Side-chain replacements in a minibinder designed against Myroides 8-oxo-dGTP diphosphatase

The starting design is a 64-residue helical minibinder that rests its third helix and C-terminal tail against 8-oxo-dGTP diphosphatase from Myroides. All structures and binding effects described here come from computation rather than experiment.

Target sequence: MLKVCCAIIEHQDKILVAQRSETMLLPLQWEFPGGKLEVGETVEECIVREIKEELVMDIAVVKPLTPVVHHYDTFSLELIPFVCSCKSVHFERKEHKNIVWSDKQRLMDFEWAAADIPIVQEYLKLCN

Starting binder sequence: MEKEELLEEFEELFEEYKEKFKNNPQLLEMLYHFKREFMEILRNGGVEEAEKFIKQVKLFFNYR

Here is the predicted structure of the unmutated complex.
Amino acid sequence: MLKVCCAIIEHQDKILVAQRSETMLLPLQWEFPGGKLEVGETVEECIVREIKEELVMDIAVVKPLTPVVHHYDTFSLELIPFVCSCKSVHFERKEHKNIVWSDKQRLMDFEWAAADIPIVQEYLKLCN
Amino acid sequence: MEKEELLEEFEELFEEYKEKFKNNPQLLEMLYHFKREFMEILRNGGVEEAEKFIKQVKLFFNYR
Repeated sequence: MLKVCCAIIEHQDKILVAQRSETMLLPLQWEFPGGKLEVGETVEECIVREIKEELVMDIAVVKPLTPVVHHYDTFSLELIPFVCSCKSVHFERKEHKNIVWSDKQRLMDFEWAAADIPIVQEYLKLCN
Repeated sequence: MEKEELLEEFEELFEEYKEKFKNNPQLLEMLYHFKREFMEILRNGGVEEAEKFIKQVKLFFNYR
């Protein structure tokens, strides 16, 4: 029911990962940044807009990965991931507690939000 | 904690989200659906259930 896009942002073999703040719901869990799909935009437009808003970062969509459906008590989520590229590693941290560029080998070391876990697993399989 | 406090919290949340998402008919439809469900929970006396429900509503509208 709720559609959310997220970005796996690659730069020189590193992946941008973000930690949710203590005051956010699902506090301190790690995620690929993104946001809710709005009326009248494509999923690709959504992720470019969200990353610009949240990180002040310009990205390009490279390819989609498999959407994940996750069920919460009162609603269901469809998390729609994209592999993205960027020309600059510069970002502004606005609402996240931490943002890091991670090696691919370290991705499973983060405490991921539950919906992101299948996305991390798919991404790592593609890197074999 | 109490029914009155939970009702006030939900009403503030409702007005906040109604204004924030005023141009999104699908999210507004969900907001009104959540209001009806919240009132049902309170009518049945489920204070703890109502507290959990408010958290789930917040999760829906602020997921990412």

Along helix 3, binder F53 and Q56 meet the target loop around T74, while binder K58, L59 and F60 cover a largely hydrophobic surface formed by target L2, L25, L26, Y72 and F75. In the tail, binder Y63 lies against target Y72 and L77, and binder R64 reaches target E31 and D116. Each candidate is made from, and compared with, the best design so far, called the incumbent. Replacements always refer to binder positions.

The first candidate carries L59F/F60S. In the incumbent, L59 nestles among target L25, L26, Y72 and F75, and F60 lies against target L2 and F75. The double mutation is predicted to compromise affinity for the target. No reliable bound arrangement emerges, so the new contacts are unknown. Phenylalanine may crowd the leucine site and serine may leave hydrophobic surface uncovered, but the two effects cannot be separated.

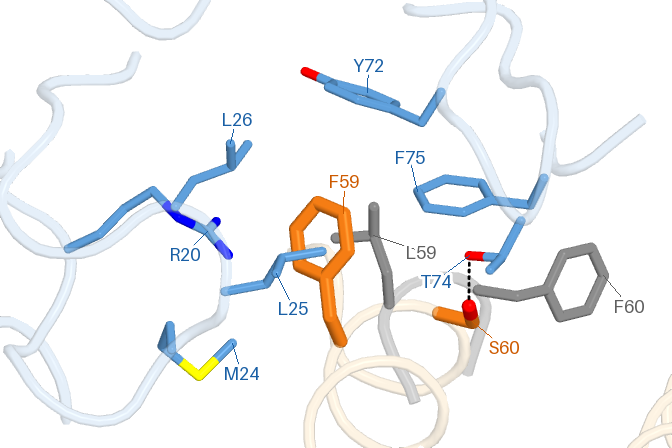
L59F/F60S near target L25, L26, Y72 and F75, with old side chains in gray, new ones in orange and target residues in blue. In every panel, a dashed line is a polar contact in that particular model; the text follows the consensus of the predictions, so the two can differ.

F60W alone enlarges the ring that contacts target L2 and F75. In the model, it renders the binder less potent at binding the target. The tryptophan cannot be placed with confidence. Aromatic character alone appears insufficient here, perhaps because the fused rings are too broad for the space.

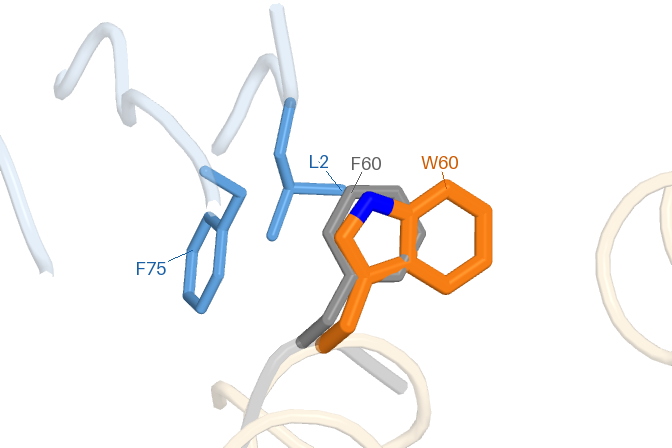
F60W beside target L2 and F75.

Q56S/R64Y alters two polar residues. Binder Q56 lies against target D73 and T74 and hydrogen-bonds to the D73 backbone. Binder R64 forms salt bridges with target E31 and D116, hydrogen-bonds to the backbone of target F32, and contacts target V4, G34 and L79. Scoring the pair suggests poorer binding to the target. The complex is uncertain, but serine plausibly lacks the reach of glutamine, and neutral tyrosine cannot form the salt bridges.

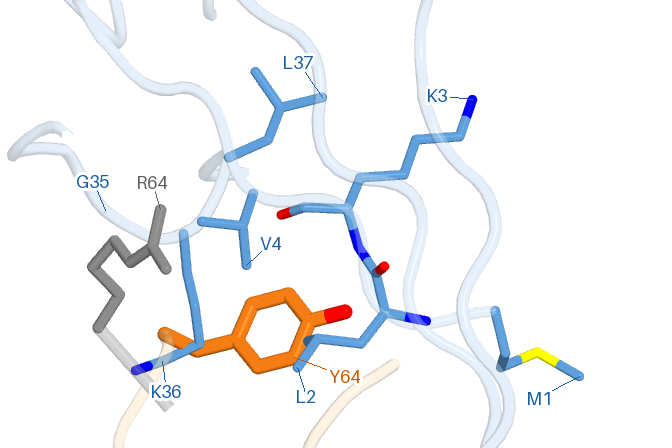
R64Y overlaid on the incumbent's pose, near target L2, V4, G35 and K36.

F60I/N62E puts a branched aliphatic residue in place of the ring on target L2 and F75, and an acid where N62 grazes target R20 and K36. Introduced into this binder, the pair is a predicted setback for binding. No dependable pose shows whether glutamate reaches either basic residue. Any attraction it offers may be outweighed by loss of the flat aromatic surface.

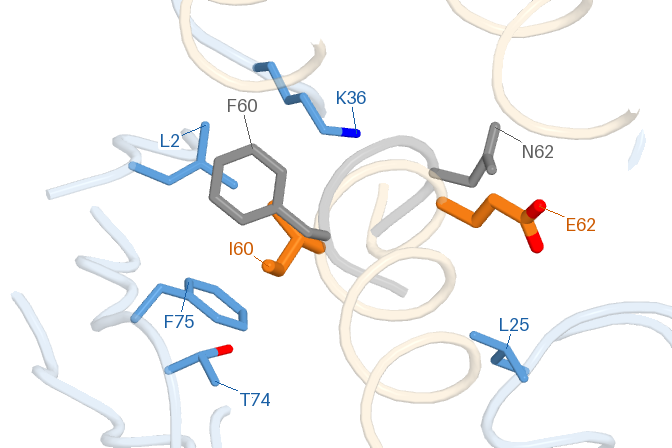
F60I/N62E with target L2, K36 and F75.

Q56R/R64F exchanges the glutamine bonded to the target D73 backbone for arginine, and the arginine paired with target E31 and D116 for phenylalanine. These mutations lower the computed affinity for the target. Their contacts are unresolved. A positive charge near target D73 apparently does not make up for one removed from the tail, although Q56R could also be harmful in itself.

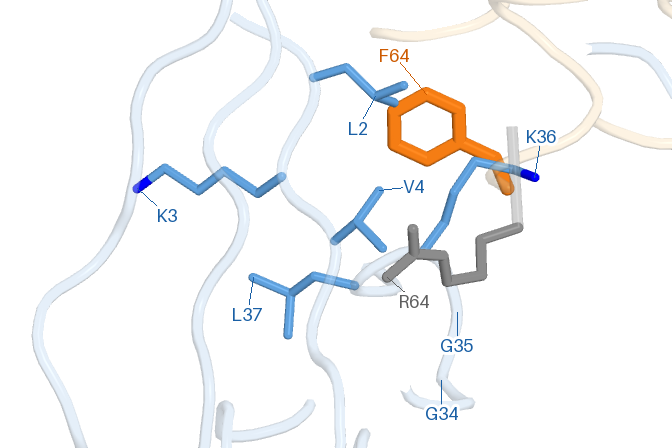
R64F overlaid on the incumbent's pose, near target V4, G34, G35 and K36.

L59Y changes only the leucine surrounded by target L25, L26, Y72 and F75. It is expected to make the binder less potent at binding the target. The model settles on no clear placement. Together with the candidate containing L59F, this suggests that the site accommodates a compact aliphatic side chain more readily than a rigid ring.

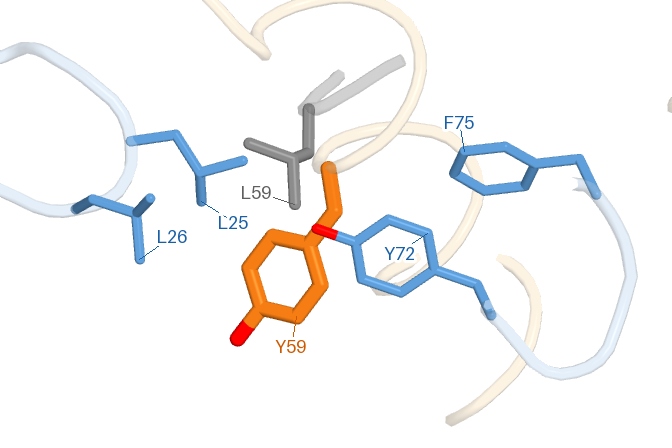
L59Y among target L25, L26, Y72 and F75.

F60Y/F61Y adds a hydroxyl to each of two neighboring rings. F60 contacts target L2 and F75, whereas F61 hydrogen-bonds through its backbone to target K36. Scoring F60Y/F61Y suggests better binding to the target, and this candidate becomes the incumbent. Both tyrosines keep the contacts of the phenylalanines, so those contacts do not explain the gain, and neither replacement can be credited alone. Tyrosine does preserve the single-ring shape that serine, isoleucine and tryptophan lack at position 60.

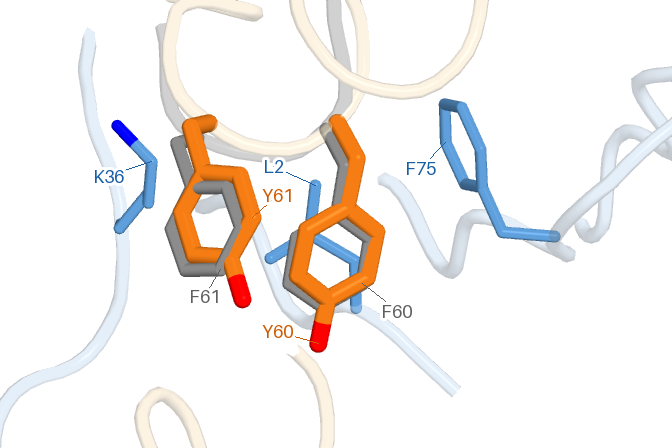
F60Y/F61Y with target L2, K36 and F75.

On this new background, R64S shortens the terminal residue that bridges to target E31 and D116 and bonds to the target F32 backbone. The mutation severely compromises predicted affinity for the target. No trustworthy pose remains. As a single replacement, it isolates the importance of the arginine, which probably needs both its length and its charge to engage the acidic residues.

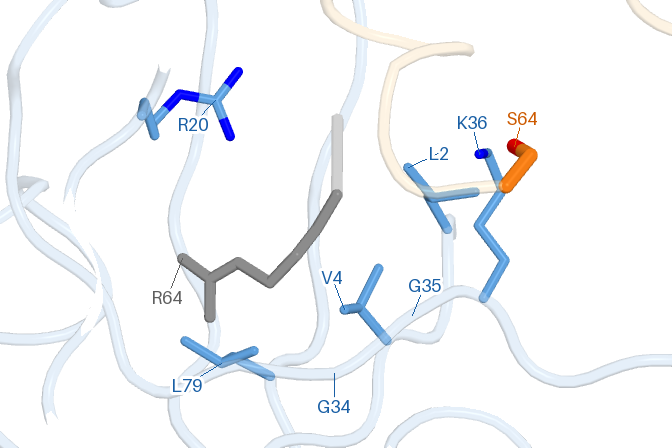
R64S overlaid on the incumbent's pose, near target V4, R20, G34 and L79.

K58M/Y63W replaces a lysine that now only brushes target L25, along with the tail tyrosine. In the incumbent, Y63 sits against target Y72 and L77, hydrogen-bonds to Y72, and bonds through its backbone to target R20. The pair leaves the modelled binder less potent at binding the target. Neither new side chain is reliably located. Tryptophan is bulkier and lacks the phenolic hydroxyl, which may explain the loss, though methionine could contribute.

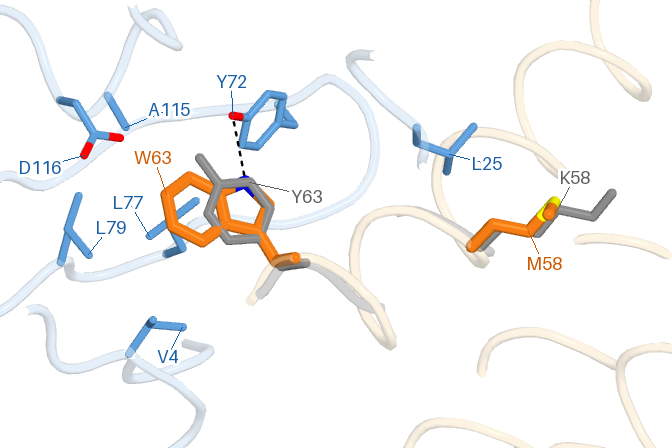
K58M/Y63W with target L25, Y72, L77 and L79.

R64N substitutes a neutral amide for the arginine held by target E31 and D116. Scoring it suggests much poorer binding to the target. The bound geometry is again undetermined. Asparagine, like serine, can form hydrogen bonds, so polarity alone seems no substitute for a long, positively charged side chain.

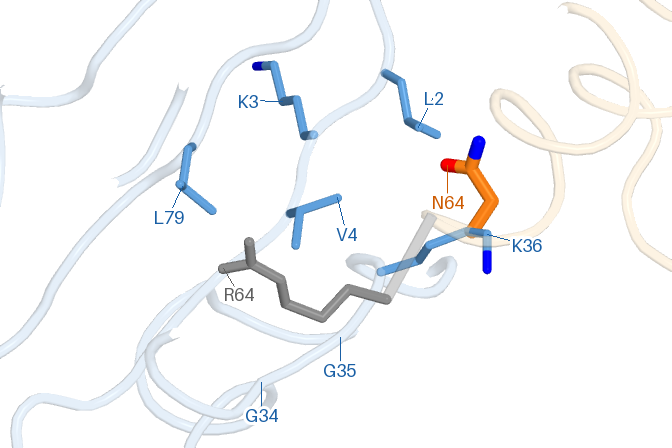
R64N overlaid on the incumbent's pose, near target V4, G34, K36 and L79.

N24L/Y63N changes a binder loop residue at the fringe of target V39 and the tyrosine that engages target R20, Y72 and L77. In this binder, the combination is a large computed setback for binding. It yields no credible complex. Loss of the tyrosine's packing and reach is a plausible cause, given how little N24 touches, but the leucine's share is unknown.

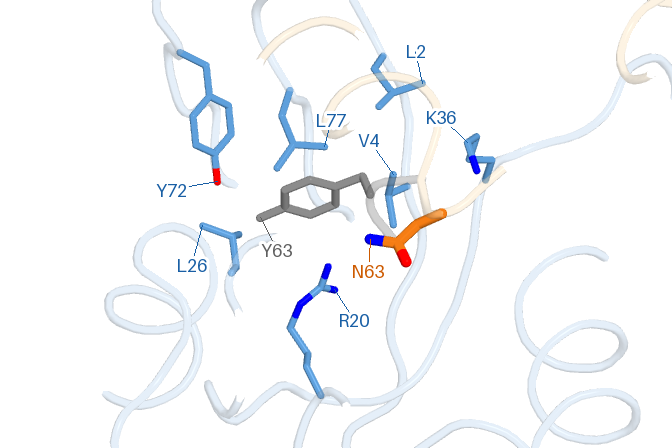
Y63N overlaid on the incumbent's pose, near target R20, L26, Y72 and L77.

N24H/N62D alters two peripheral asparagines, N24 near target V39 and N62 near target R20 and K36. The double mutation is predicted to leave affinity for the target about the same, and the incumbent is retained. H24 makes no persistent contact, and D62 only skims the same basic residues. A complementary charge seems to add little when it stays so loosely engaged.

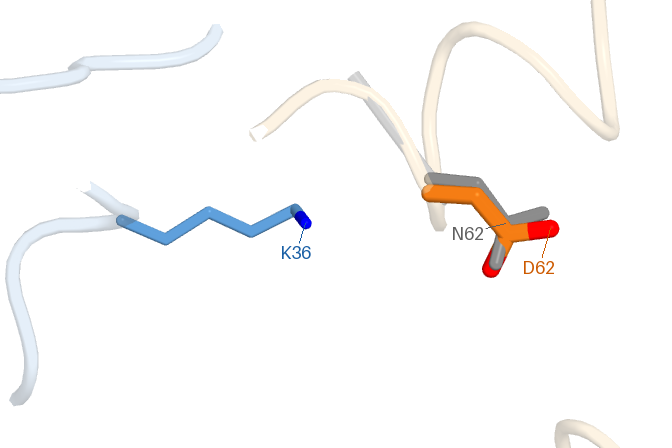
N62D beside target K36.

N24Q/L27Y lengthens the amide near target V39 and places a ring in helix 2, where L27 has no stable contact with the target. The pair renders the binder far more potent at binding the target in the model, and it is carried forward. Q24 now lies against target E38 and V39 and hydrogen-bonds to the V39 backbone. Y27 contacts target L2 and K36 and hydrogen-bonds to the backbone of target L37, while binder Y63 regains a contact with target L2 seen in the starting design. The longer polar side chains probably help by reaching exposed backbone groups in this target loop, although their separate contributions are untested.

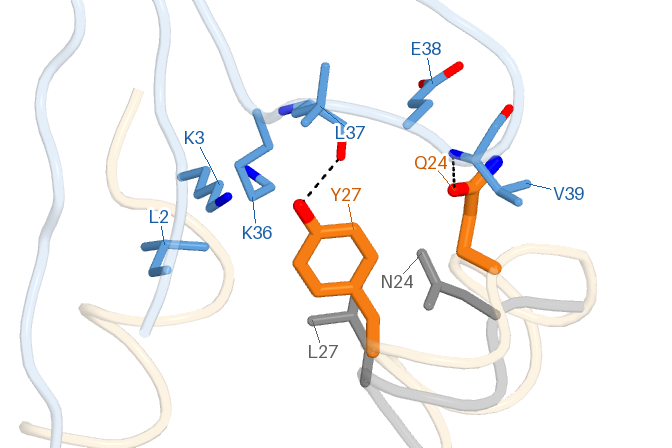
N24Q/L27Y with target L2, K36, L37, E38 and V39.

K58I replaces the helix 3 lysine that makes only glancing contact with target L25. Introduced into this binder, it is a predicted improvement for binding and joins the incumbent. I58 rests against target L25, and its branched hydrocarbon presumably suits that leucine better than a flexible, charged side chain does. The earlier K58M came with Y63W, so it does not argue against a hydrophobic residue here.

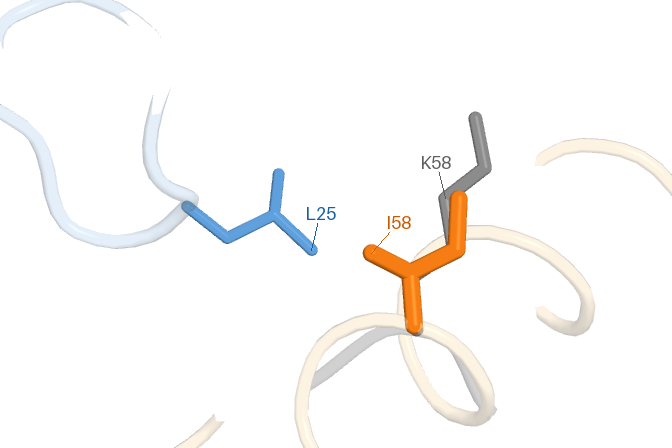
K58I beside target L25.

L59V/Y63I reduces the size of two side chains. L59 contacts target L25, L26, Y72 and F75, while Y63 contacts target L2, L26, Y72 and L77 and hydrogen-bonds with target R20 and Y72. The mutations sharply reduce computed affinity for the target. V59 no longer reaches target L26, and I63 keeps only its packing against target Y72, without the hydrogen bonds. Binder R64 gains contact with target G35, but binder F21 loses target K36, and target T74 loses both the packing of binder F34 and its backbone hydrogen bond with binder Q56. These scattered changes suggest that underfilling the hydrophobic surface shifts the seating of the whole binder.

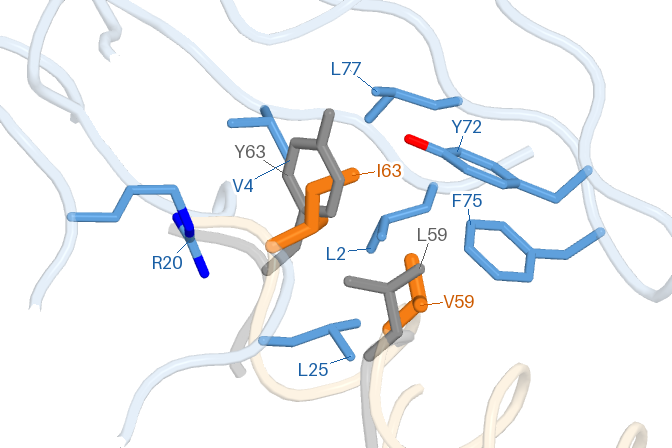
L59V/Y63I with target L2, R20, L25, Y72, F75 and L77.

F53S/K55L removes the ring that leans on target T74 and replaces a lysine at the margin of target L25. The pair is expected to render the binder much less potent at binding the target. S53 has no lasting target contact, L55 remains marginal to target L25, and binder F34 also loses target T74. The phenylalanine at 53 may therefore both cover T74 and support nearby binder packing, although F53S is not tested alone.

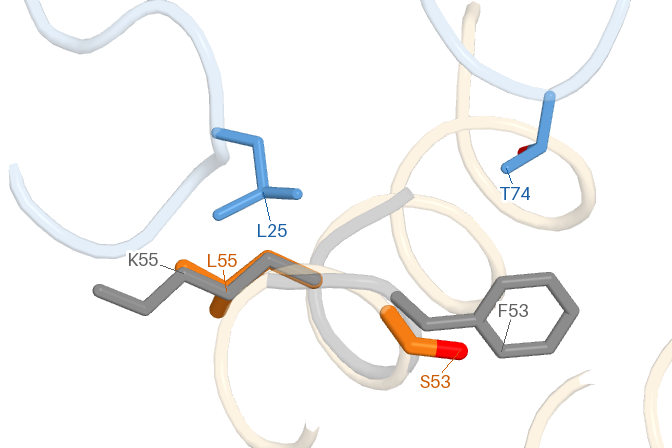
F53S/K55L with target L25 and T74.

The best design overall carries N24Q/L27Y/K58I/F60Y/F61Y. Its interface is modelled with confidence, and it is predicted to bind far better than the starting design.

Final binder sequence: MEKEELLEEFEELFEEYKEKFKNQPQYLEMLYHFKREFMEILRNGGVEEAEKFIKQVILYYNYR

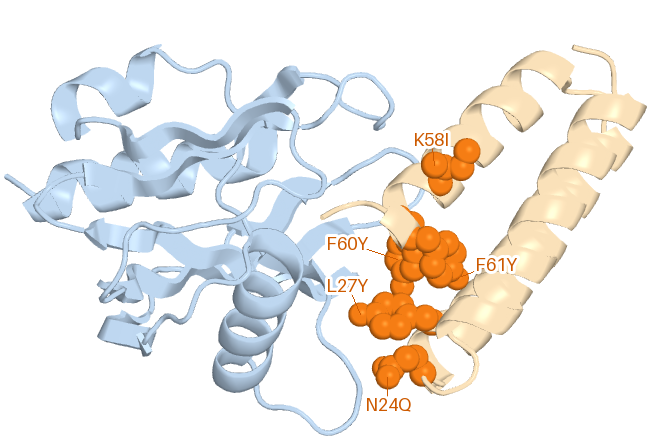
The final complex, with the target in pale blue, the binder in pale orange and side chains that differ from the start as orange spheres.

Against this target, the predictions favor a binder anchored by helix 3 and its tail. They favor arginine at 64 for target E31 and D116, despite the nearby positive charge of target R20, and tyrosine at 63 for packing and hydrogen bonding with target Y72. The hydrophobic surface is best matched by leucine at 59, isoleucine at 58 against target L25, and a single aromatic ring at 60 against target L2 and F75, preferably as the tyrosine pair at 60 and 61. Binder F34, F53 and Q56 hold the target loop around T74. Glutamine at 24 and tyrosine at 27 together extend the interface to the backbone of target L37 and V39, close to where binder F21 meets target K36.

The predictions disfavor short neutral residues at 64, tyrosine at 59 and tryptophan at 60. With less certainty, because the evidence comes from paired replacements, they also disfavor aromatic residues at 64, departures from tyrosine at 63 or glutamine at 56, valine or phenylalanine at 59, and removal of the rings at 53 and 60.